# Designing a minibinder against calpain clp-1

The surface this binder covers on calpain clp-1, from Rhabditida, has two parts: a patch of helices and loops near the start of the chain, and a set of β-strands where nonpolar side chains lie among charged ones. The binder has 64 residues and three helices.

Target sequence: MEICNLGPDVMDEIRQMTGVSVEEAGYKRWNARTHLGVWSGESAGGCRNYLNTFANNPQFGIEISGPDPEDADGLCTVIIAVLQKNRRELKPKGLDNLAIGFAVYEVDNIYGHLDRNFFATSKSIARSAAFINLREVTGRFRLPPGSYVIVPSTFEPGEEGEFMLRVFTNVTISSE

Starting binder: DFSLESVLFFIIDYFLESPPEEKEERYRKFRKLMEKIRPYVSEDEKEEVDFFMHLLEQLYEQSQ

This is the structural model for those sequences.
């Protein structure tokens, strides 16, 4: 079994700070999903204020399994982050960050593509606090187990860029 | 199985479970630790470290 090389002192420092090693903790596995996406042409749909194009944004389905029995409220912690992929040529100025955000919708299943009518009649269950010109926008949420679609977007339609969506949950994945 | 991501999540989880009076010190130590990790990992893994450093910062600020 191979452990990544983090440098000679890092694992010792972790042990000193926490009183346990990562190996000995038998650490619970966070479920991490990373998705790459692009806002370009028609898929640069803008935020929900632009209903005619919102559904054209890339859509990302996730399924959240039931929580550990130790979570008394029946909810799961979900961390969602959208990072504008670095445009290396533009990074030194910082002026090219788009206003980005995301919305989360509860769905019956994660398959298929949600259309305009869905977004016209459905309210998001969670969303980033604002659309901001930052490299990354992050939110921490407590959500019931279920199926969800995350829609990362820029604020204005037609703004183009590459992005990364990251979703983290601290619950056991149901194997179905 | 055992990966950079697992180590970084261990740090985040430990931080989240920390008592309020210990969060500032633990934030500072973990941020420094992630900075120490960065030069030893691949370019793709540097992006992972940078993401977790930013995540730790946001969780700390939200806890204030």
């Amino acid at each position: 079994m191979e452990i990544c090389n983090l440098g000679p002192d890092v694992m010792d420092e972790i042990r000193q700070m926490t009183g346990v090693s990562v190996e000995e903790a038998g650490y619970k596995r966070w479920n991490a999903r990373t998705h790459l996406g692009v806002w370009s042409g028609e898929s640069a749909g803008g935020c929900r204020n632009y209903l005619n194009t919102f559904a054209n944004n890339p859509q990302f389905g996730i399924e959240i399994s039931g929580p550990d029995p130790e979570d008394a409220d029946g909810l799961c912690t979900v961390i969602i982050a959208v990072l504008q992929k670095n445009r290396r040529e533009l990074k030194p100025k910082g002026l090219d960050n788009l206003a980005i955000g995301f919305a989360v919708y509860e769905v019956d299943n994660i398959y298929g593509h949600l259309d305009r009518n869905f977004f016209a009649t459905s309210k998001s269950i969670a969303r980033s606090a604002a659309f901001i010109n930052l490299r990354e926008v992050t939110g921490r949420f407590r959500l019931p187990p279920g199926s969800y679609v995350i829609v990362p977007s820029t604020f204005e339609p037609g703004e183009e860029g590459e992005f990364m969506l990251r979703v983290f949950t601290n619950v056991t994945i149901s194997s179905e | 199985d055992f990966s950079l991501e697992s180590v970084l999540f261990f740090i985040i989880d430990y931080f989240l479970e920390s008592p309020p009076e210990e969060k500032e010190e633990r934030y500072r130590k973990f941020r420094k630790l992630m900075e120490k990790i960065r030069p030893y990992v691949s370019e793709d893994e540097k992006e992972e470290v940078d993401f977790f450093m930013h995540l730790l910062e946001q969780l700390y600020e939200q806890s204030q």

At the outset, binder helix 2 lies along target V10, E13, I14 and M17. Helix 3 covers the strands around target T138, R166 and F168, and helix 1 touches both regions.

The structures are computed, and so is every verdict on whether a swap strengthens binding, weakens it or leaves it alone; nothing is measured. Each design applies one or two swaps to the incumbent, the leading binder at that point.

## S6→Q and K29→R

With S6→Q in helix 1 and K29→R in helix 2, the design scores about level with the starting binder, which remains the incumbent. Serine only grazes target Y27, and the longer glutamine only grazes target R29. Arginine keeps lysine's positive charge and its contact with target M17, so neither swap adds much.

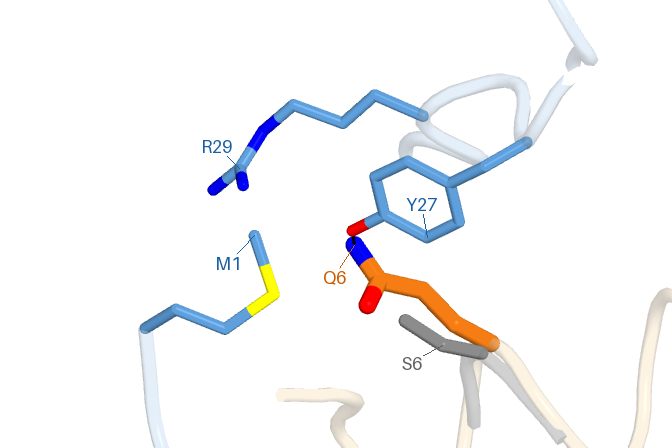
S6→Q near target M1, Y27 and R29, with the old side chain gray, the new one orange and target residues blue, as in all the close-ups. In every panel, a dashed line is a polar contact in that particular model; the text follows the consensus of the predictions, so the two can differ.

## F10→L and F52→Q

The calculation disfavors F10→L in helix 1 combined with F52→Q in helix 3. In the incumbent, F10 lies against target I14, T18, V20, V22 and A25, while F52 meets target F168. The new design cannot be placed reliably, so its contacts are unknown. Losing two aromatic rings from nonpolar surfaces is a plausible cause, though their shares cannot be separated.

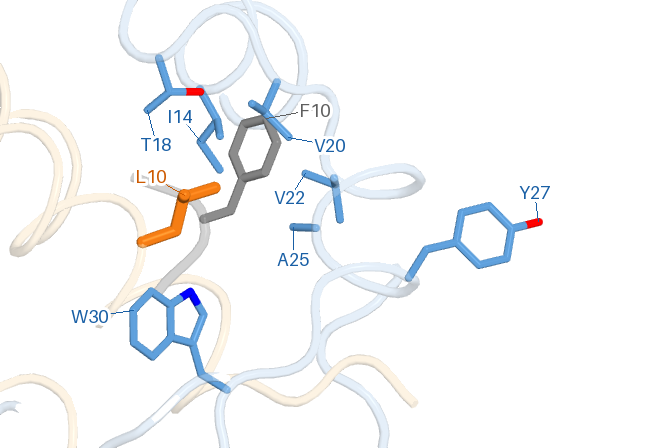
F10→L among target I14, T18, V20, V22 and A25.

## V7→I and K29→R

Pairing V7→I in helix 1 with K29→R makes no clear difference to the score. Isoleucine, one carbon larger, keeps target L6 and also reaches target V22. Arginine now forms a salt bridge with target E13, while binder Y40 loses target P8. Added contacts need not mean better predicted binding, and the incumbent stays.

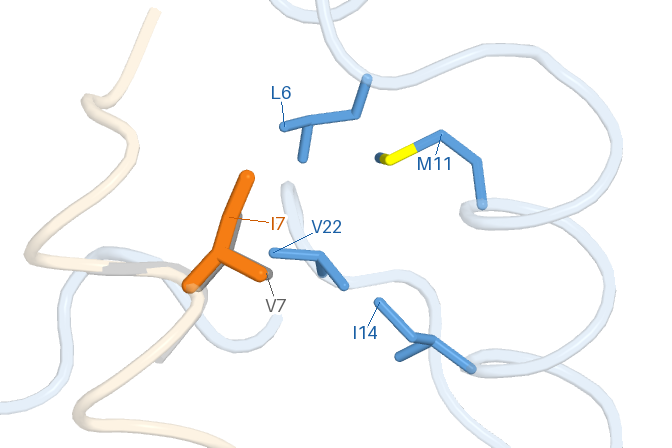
V7→I beside target L6, M11, I14 and V22.

## E5→Q and S6→Q

The neighboring helix 1 swaps E5→Q and S6→Q leave the score essentially unchanged and are not kept. Removing the charge at position 5 breaks a salt bridge with target R166, and both glutamines merely brush the target. Binder V7 gains target M11 as binder F52 loses target F168. The bridge seems dispensable, perhaps because binder E48 also pairs with that arginine.

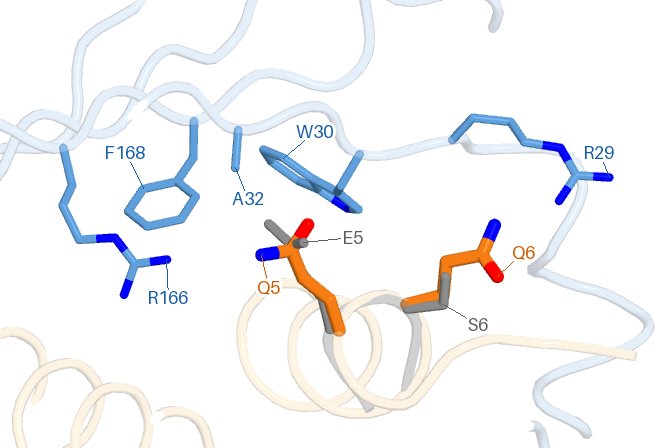
E5→Q and S6→Q with target R29, W30, A32, R166 and F168.

## F9→L and L55→M

F9→L in helix 1 together with L55→M in helix 3 is favored by the calculation and becomes the incumbent. The smaller leucine keeps target W30 and F168 but gives up target A32. Flexible methionine trades target I79 for a backbone hydrogen bond to target E136, while staying against target T138.

Elsewhere, binder D13 forms a salt bridge with target R140, and binder F2 and F30 reach target G26 and T18, respectively. This suggests the whole binder settles differently, though neither swap can be credited alone.

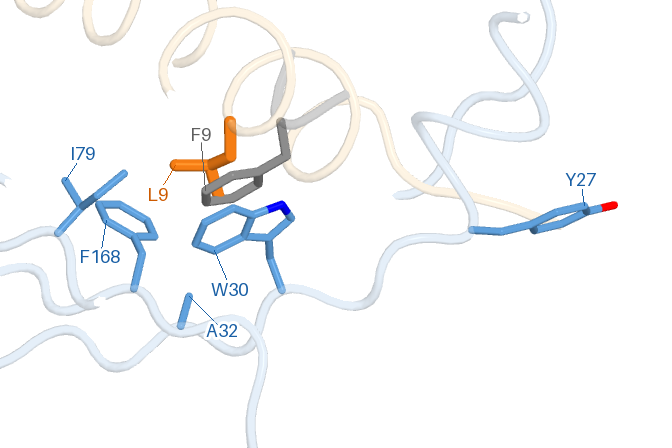
F9→L beside target W30, A32 and F168.

## S6→I and F51→Y

By the score, S6→I in helix 1 with F51→Y in helix 3 is inferior, and it is dropped. In the incumbent, S6 touches target G26, and F51 rests on target L83, R166 and F168. The variant yields no dependable binding arrangement. Tyrosine's hydroxyl may be awkward to bury, or branched isoleucine may crowd the target's backbone.

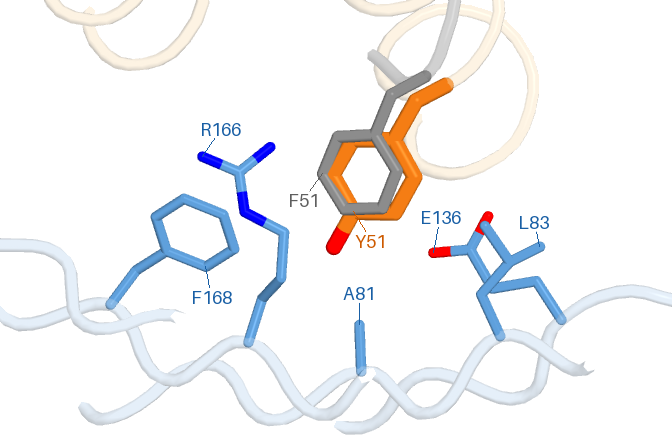
F51→Y among target A81, L83, E136, R166 and F168.

## L16→F

The single swap L16→F in helix 1 is superior by the score and is carried forward. Both side chains touch target R140, but an aromatic ring offers a flat face that suits arginine's positive guanidinium group. Helix 3 also gains contacts: binder Q58 and Q62 hydrogen-bond to the backbone of target T138, and binder L59 meets target G139. The ring may help seat the binder along this strand.

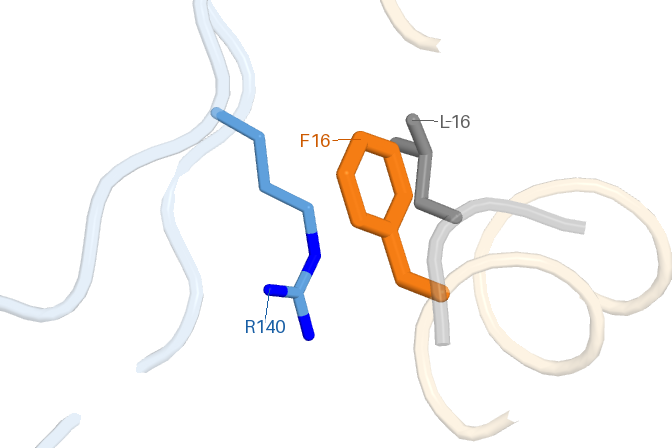
L16→F next to target R140.

## Q58→H

Q58→H in helix 3 is disfavored by the calculation, so glutamine stays. Its amide hydrogen-bonds to the backbone of target E136 and T138, and it touches target V137. Histidine merely leans on target E136, and binder E5 loses target F168. A flexible amide can both donate and accept hydrogen bonds along a strand, a geometry the stiffer ring apparently cannot match.

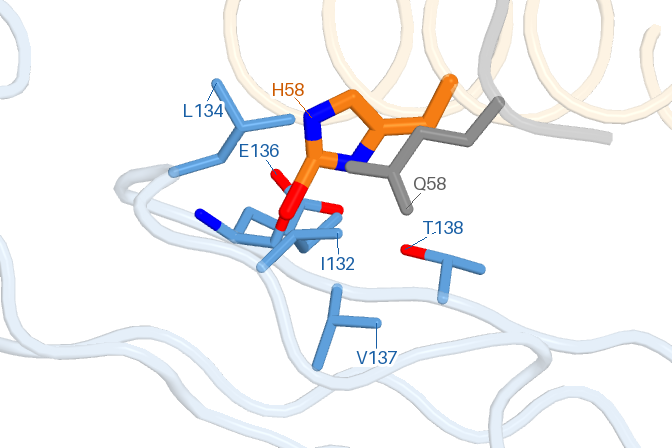
Q58→H beside target E136, V137 and T138.

## F2→Y

The calculation has no clear preference for F2→Y, in the binder's opening loop, and the incumbent stands. Tyrosine retains target I3, E23 and G26, and exchanges target C4 and V22 for target Y27. The site seems to accommodate either aromatic ring, with nothing evident gained from the hydroxyl.

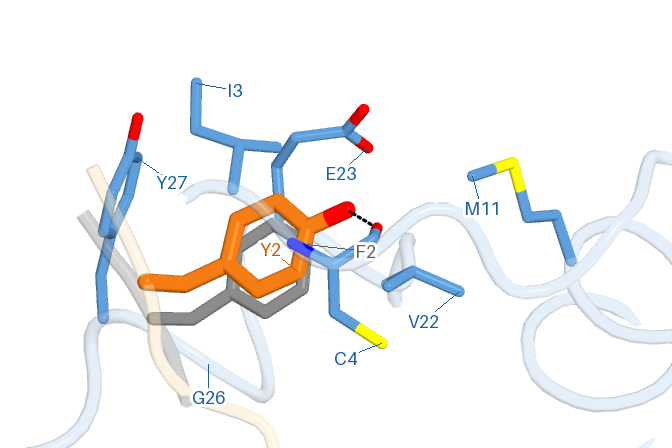
F2→Y among target I3, C4, V22, E23, G26 and Y27.

## E48→N

E48→N in helix 3 ties with the incumbent and is set aside. The salt bridge to target R166 becomes a hydrogen bond, while binder V7 gains target I3 and binder E5 loses target F168. A neutral polar partner appears sufficient here.

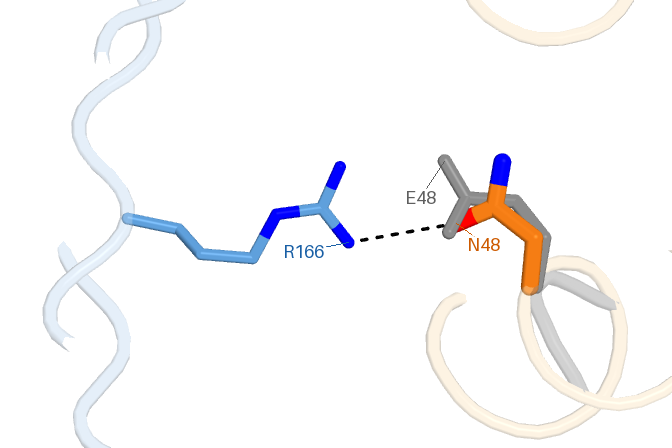
E48→N facing target R166.

## S3→D and H54→Q

Combining S3→D in the opening loop with H54→Q in helix 3 gives a superior score and a new incumbent. Serine scarcely reaches target M1 and E2, whereas aspartate hydrogen-bonds to the backbone of target M1. Glutamine touches target E136 just as histidine does. The new bond is the visible difference, but either swap could be responsible.

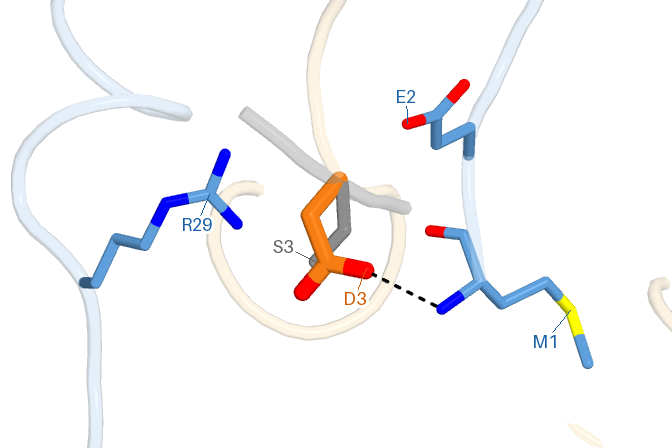
S3→D near target M1, E2 and R29.

## S6→Q

Made alone on this incumbent, S6→Q in helix 1 is favored and retained. Serine touches only target G26. Glutamine also reaches target W30 and hydrogen-bonds to its backbone, although binder D3 loses its bond to target M1 and binder L33 leaves target V10.

The same swap brings no gain in two earlier pairings on the starting binder. The intervening changes may have put the amide within reach of a partner: a swap's value can depend on its background.

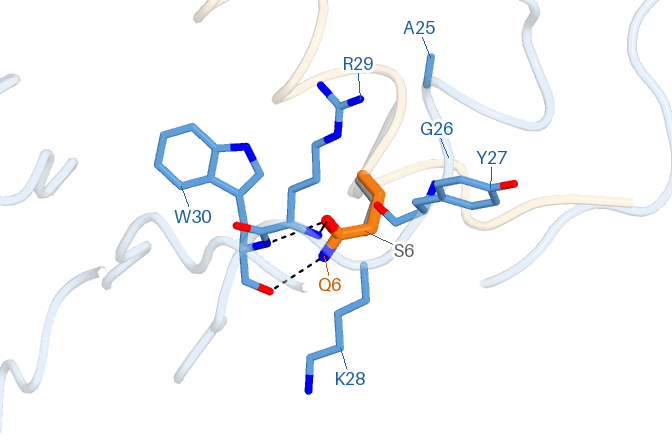
S6→Q along the target stretch from A25 to W30.

## D44→E

Lengthening a helix 3 side chain with D44→E leaves the score much as it is. Neither acid holds a lasting contact with the target, which fits that result. Binder D3 gains a main-chain hydrogen bond with target G26 and binder L33 regains target V10, yet the incumbent is not displaced.

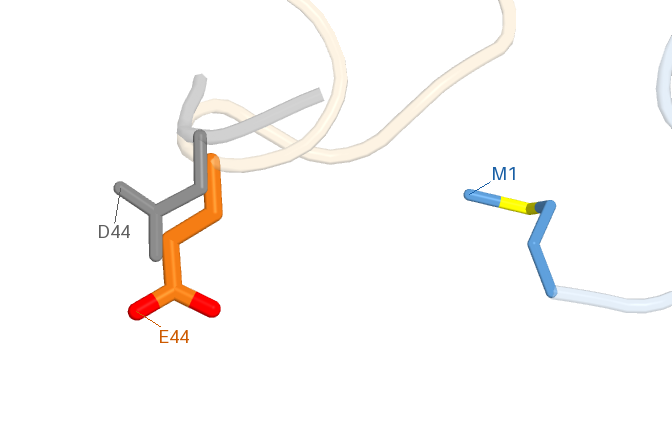
D44→E shown with target M1.

## D1→H and V7→I

The calculation favors D1→H at the binder's tip with V7→I in helix 1, and both enter the incumbent. Aspartate just skims target I3, and histidine has no persistent partner. Isoleucine adds target G26 to valine's contact with target A25, and binder L33 returns to target V10. A snugger fit at position 7 may help, but V7→I is neutral in its earlier pairing, and these contacts do not settle the cause.

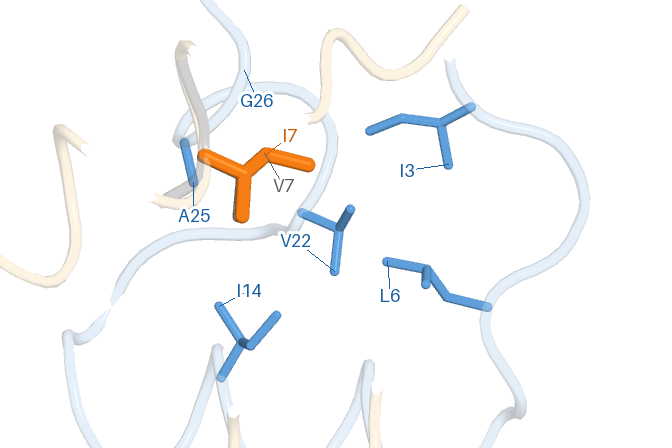
V7→I near target V22, A25 and G26.

## K29→R

On its own, K29→R in helix 2 scores on a par with the incumbent, so lysine remains. Arginine keeps target M17 and adds a salt bridge to target E13 and a hydrogen bond to target Q16. Such polar bonds compete with water, which may explain why this swap brings no predicted gain in any pairing or alone.

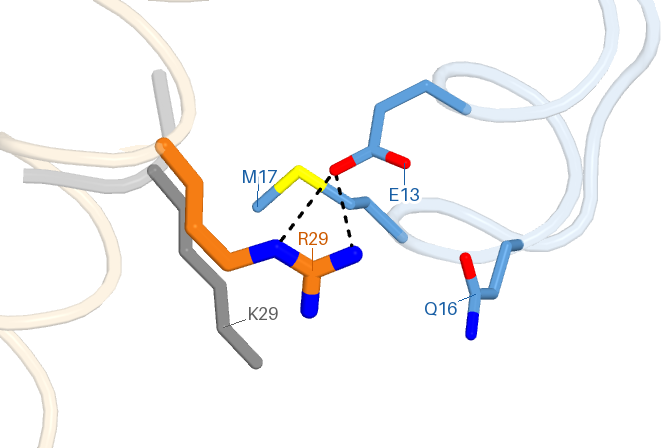
K29→R beside target E13, Q16 and M17.

## L4→F and F51→K

L4→F in helix 1 with F51→K in helix 3 is far inferior by the score and is discarded. F4 keeps target I3 and adds target M1, including a main-chain hydrogen bond. At position 51, phenylalanine touches target A81, L83, E136, R166 and F168, but lysine retains only L83. Binder K29 and Q54 also lose target M17 and E136, respectively.

Replacing a well-enclosed ring with a positive charge near target R166 is the likelier cause, although the pairing prevents a firm assignment.

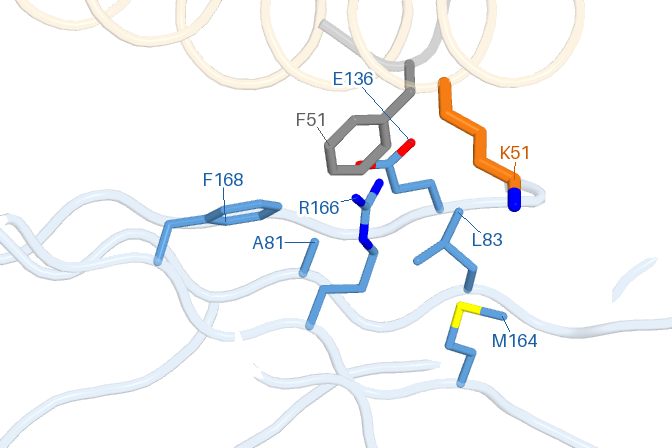
F51→K among target A81, L83, E136, R166 and F168.

## E5→T and I7→V

Two helix 1 swaps, E5→T and I7→V, are neither favored nor disfavored, and the incumbent holds. Threonine gives up the salt bridge to target R166 and makes only glancing contacts. Valine keeps target A25 and exchanges target G26 for V22, while binder F2 shifts from target E23 toward C4 and L6. Again the bridge looks optional, and either branched side chain seems acceptable at position 7.

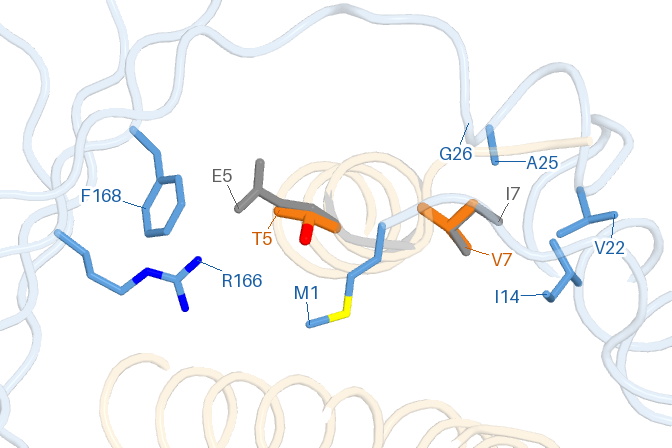
E5→T and I7→V with target V22, A25, G26, R166 and F168.

## F2→D

The score marks F2→D in the opening loop as inferior, and phenylalanine is kept. F2 lies against target M11, V22 and E23 and shares a main-chain hydrogen bond with target I3. Aspartate holds none of these. Binder D3, E5 and Y40 pick up contacts, but binder F10 loses target R29. Since tyrosine is tolerated, the site probably wants a broad ring, and an acid may also be repelled by target E23.

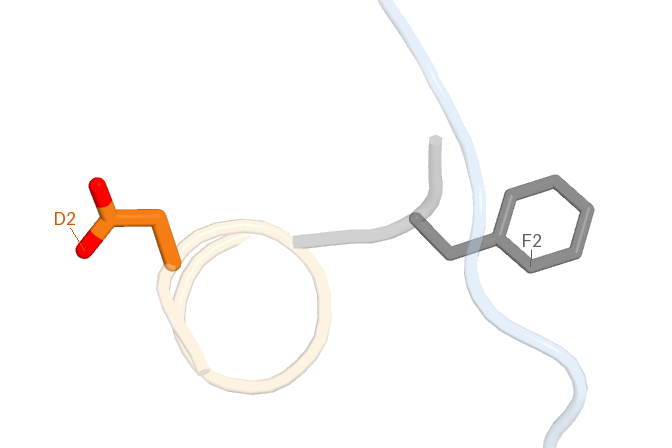
F2→D, with the old binder laid onto the new pose and no target residue close enough to draw.

## F10→W

F10→W in helix 1 is disfavored by the calculation and is not adopted. Both rings touch target T18, V20, A25 and R29, and binder L33 even gains target M17, so the contacts do not explain the result. Because the design carrying the smaller leucine is also disfavored, albeit with a second swap, the site may be closely matched to phenylalanine's shape.

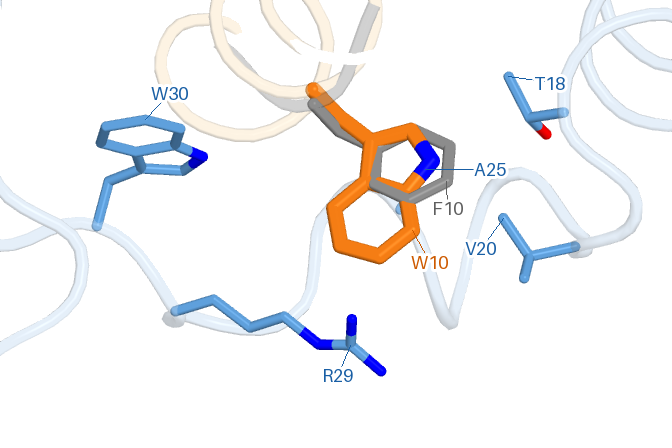
F10→W among target T18, V20, A25, R29 and W30.

## The resulting binder

The best design overall is the incumbent formed by D1→H and V7→I, which also carries S3→D, S6→Q, F9→L, L16→F, H54→Q and L55→M. It is far superior to the starting binder by the score, and its interface is predicted with confidence.

Final binder: HFDLEQILLFIIDYFFESPPEEKEERYRKFRKLMEKIRPYVSEDEKEEVDFFMQMLEQLYEQSQ

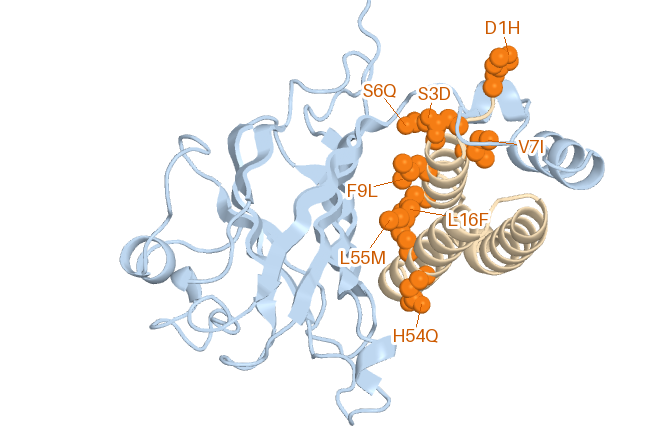
The whole final complex, with the target pale blue, the binder pale orange and the side chains that differ from the start as orange spheres.

## What this target wants

The predictions favor aromatic rings at several binder positions: phenylalanine or tyrosine at 2, near target E23; phenylalanine at 10, against target T18, V20 and A25; and phenylalanine at 16, against target R140. They also support keeping F51 over target L83 and F168, though that evidence comes from paired swaps. Binder L9 and M55, favored together, supply nonaromatic cover for target W30, T138 and F168. Binder L33, I37 and Y40 cover the helical patch but are never varied.

The most useful polar groups appear to be glutamines that reach the target's backbone: binder Q6 at target R29 and W30, and binder Q58 at target E136 and T138. Salt bridges from positions 5, 29 and 48 seem to matter little to predicted binding.

The calculations argue against aspartate at binder position 2, tryptophan at 10 and histidine at 58. With less certainty, they also discourage leucine at 10 and tyrosine or lysine at 51.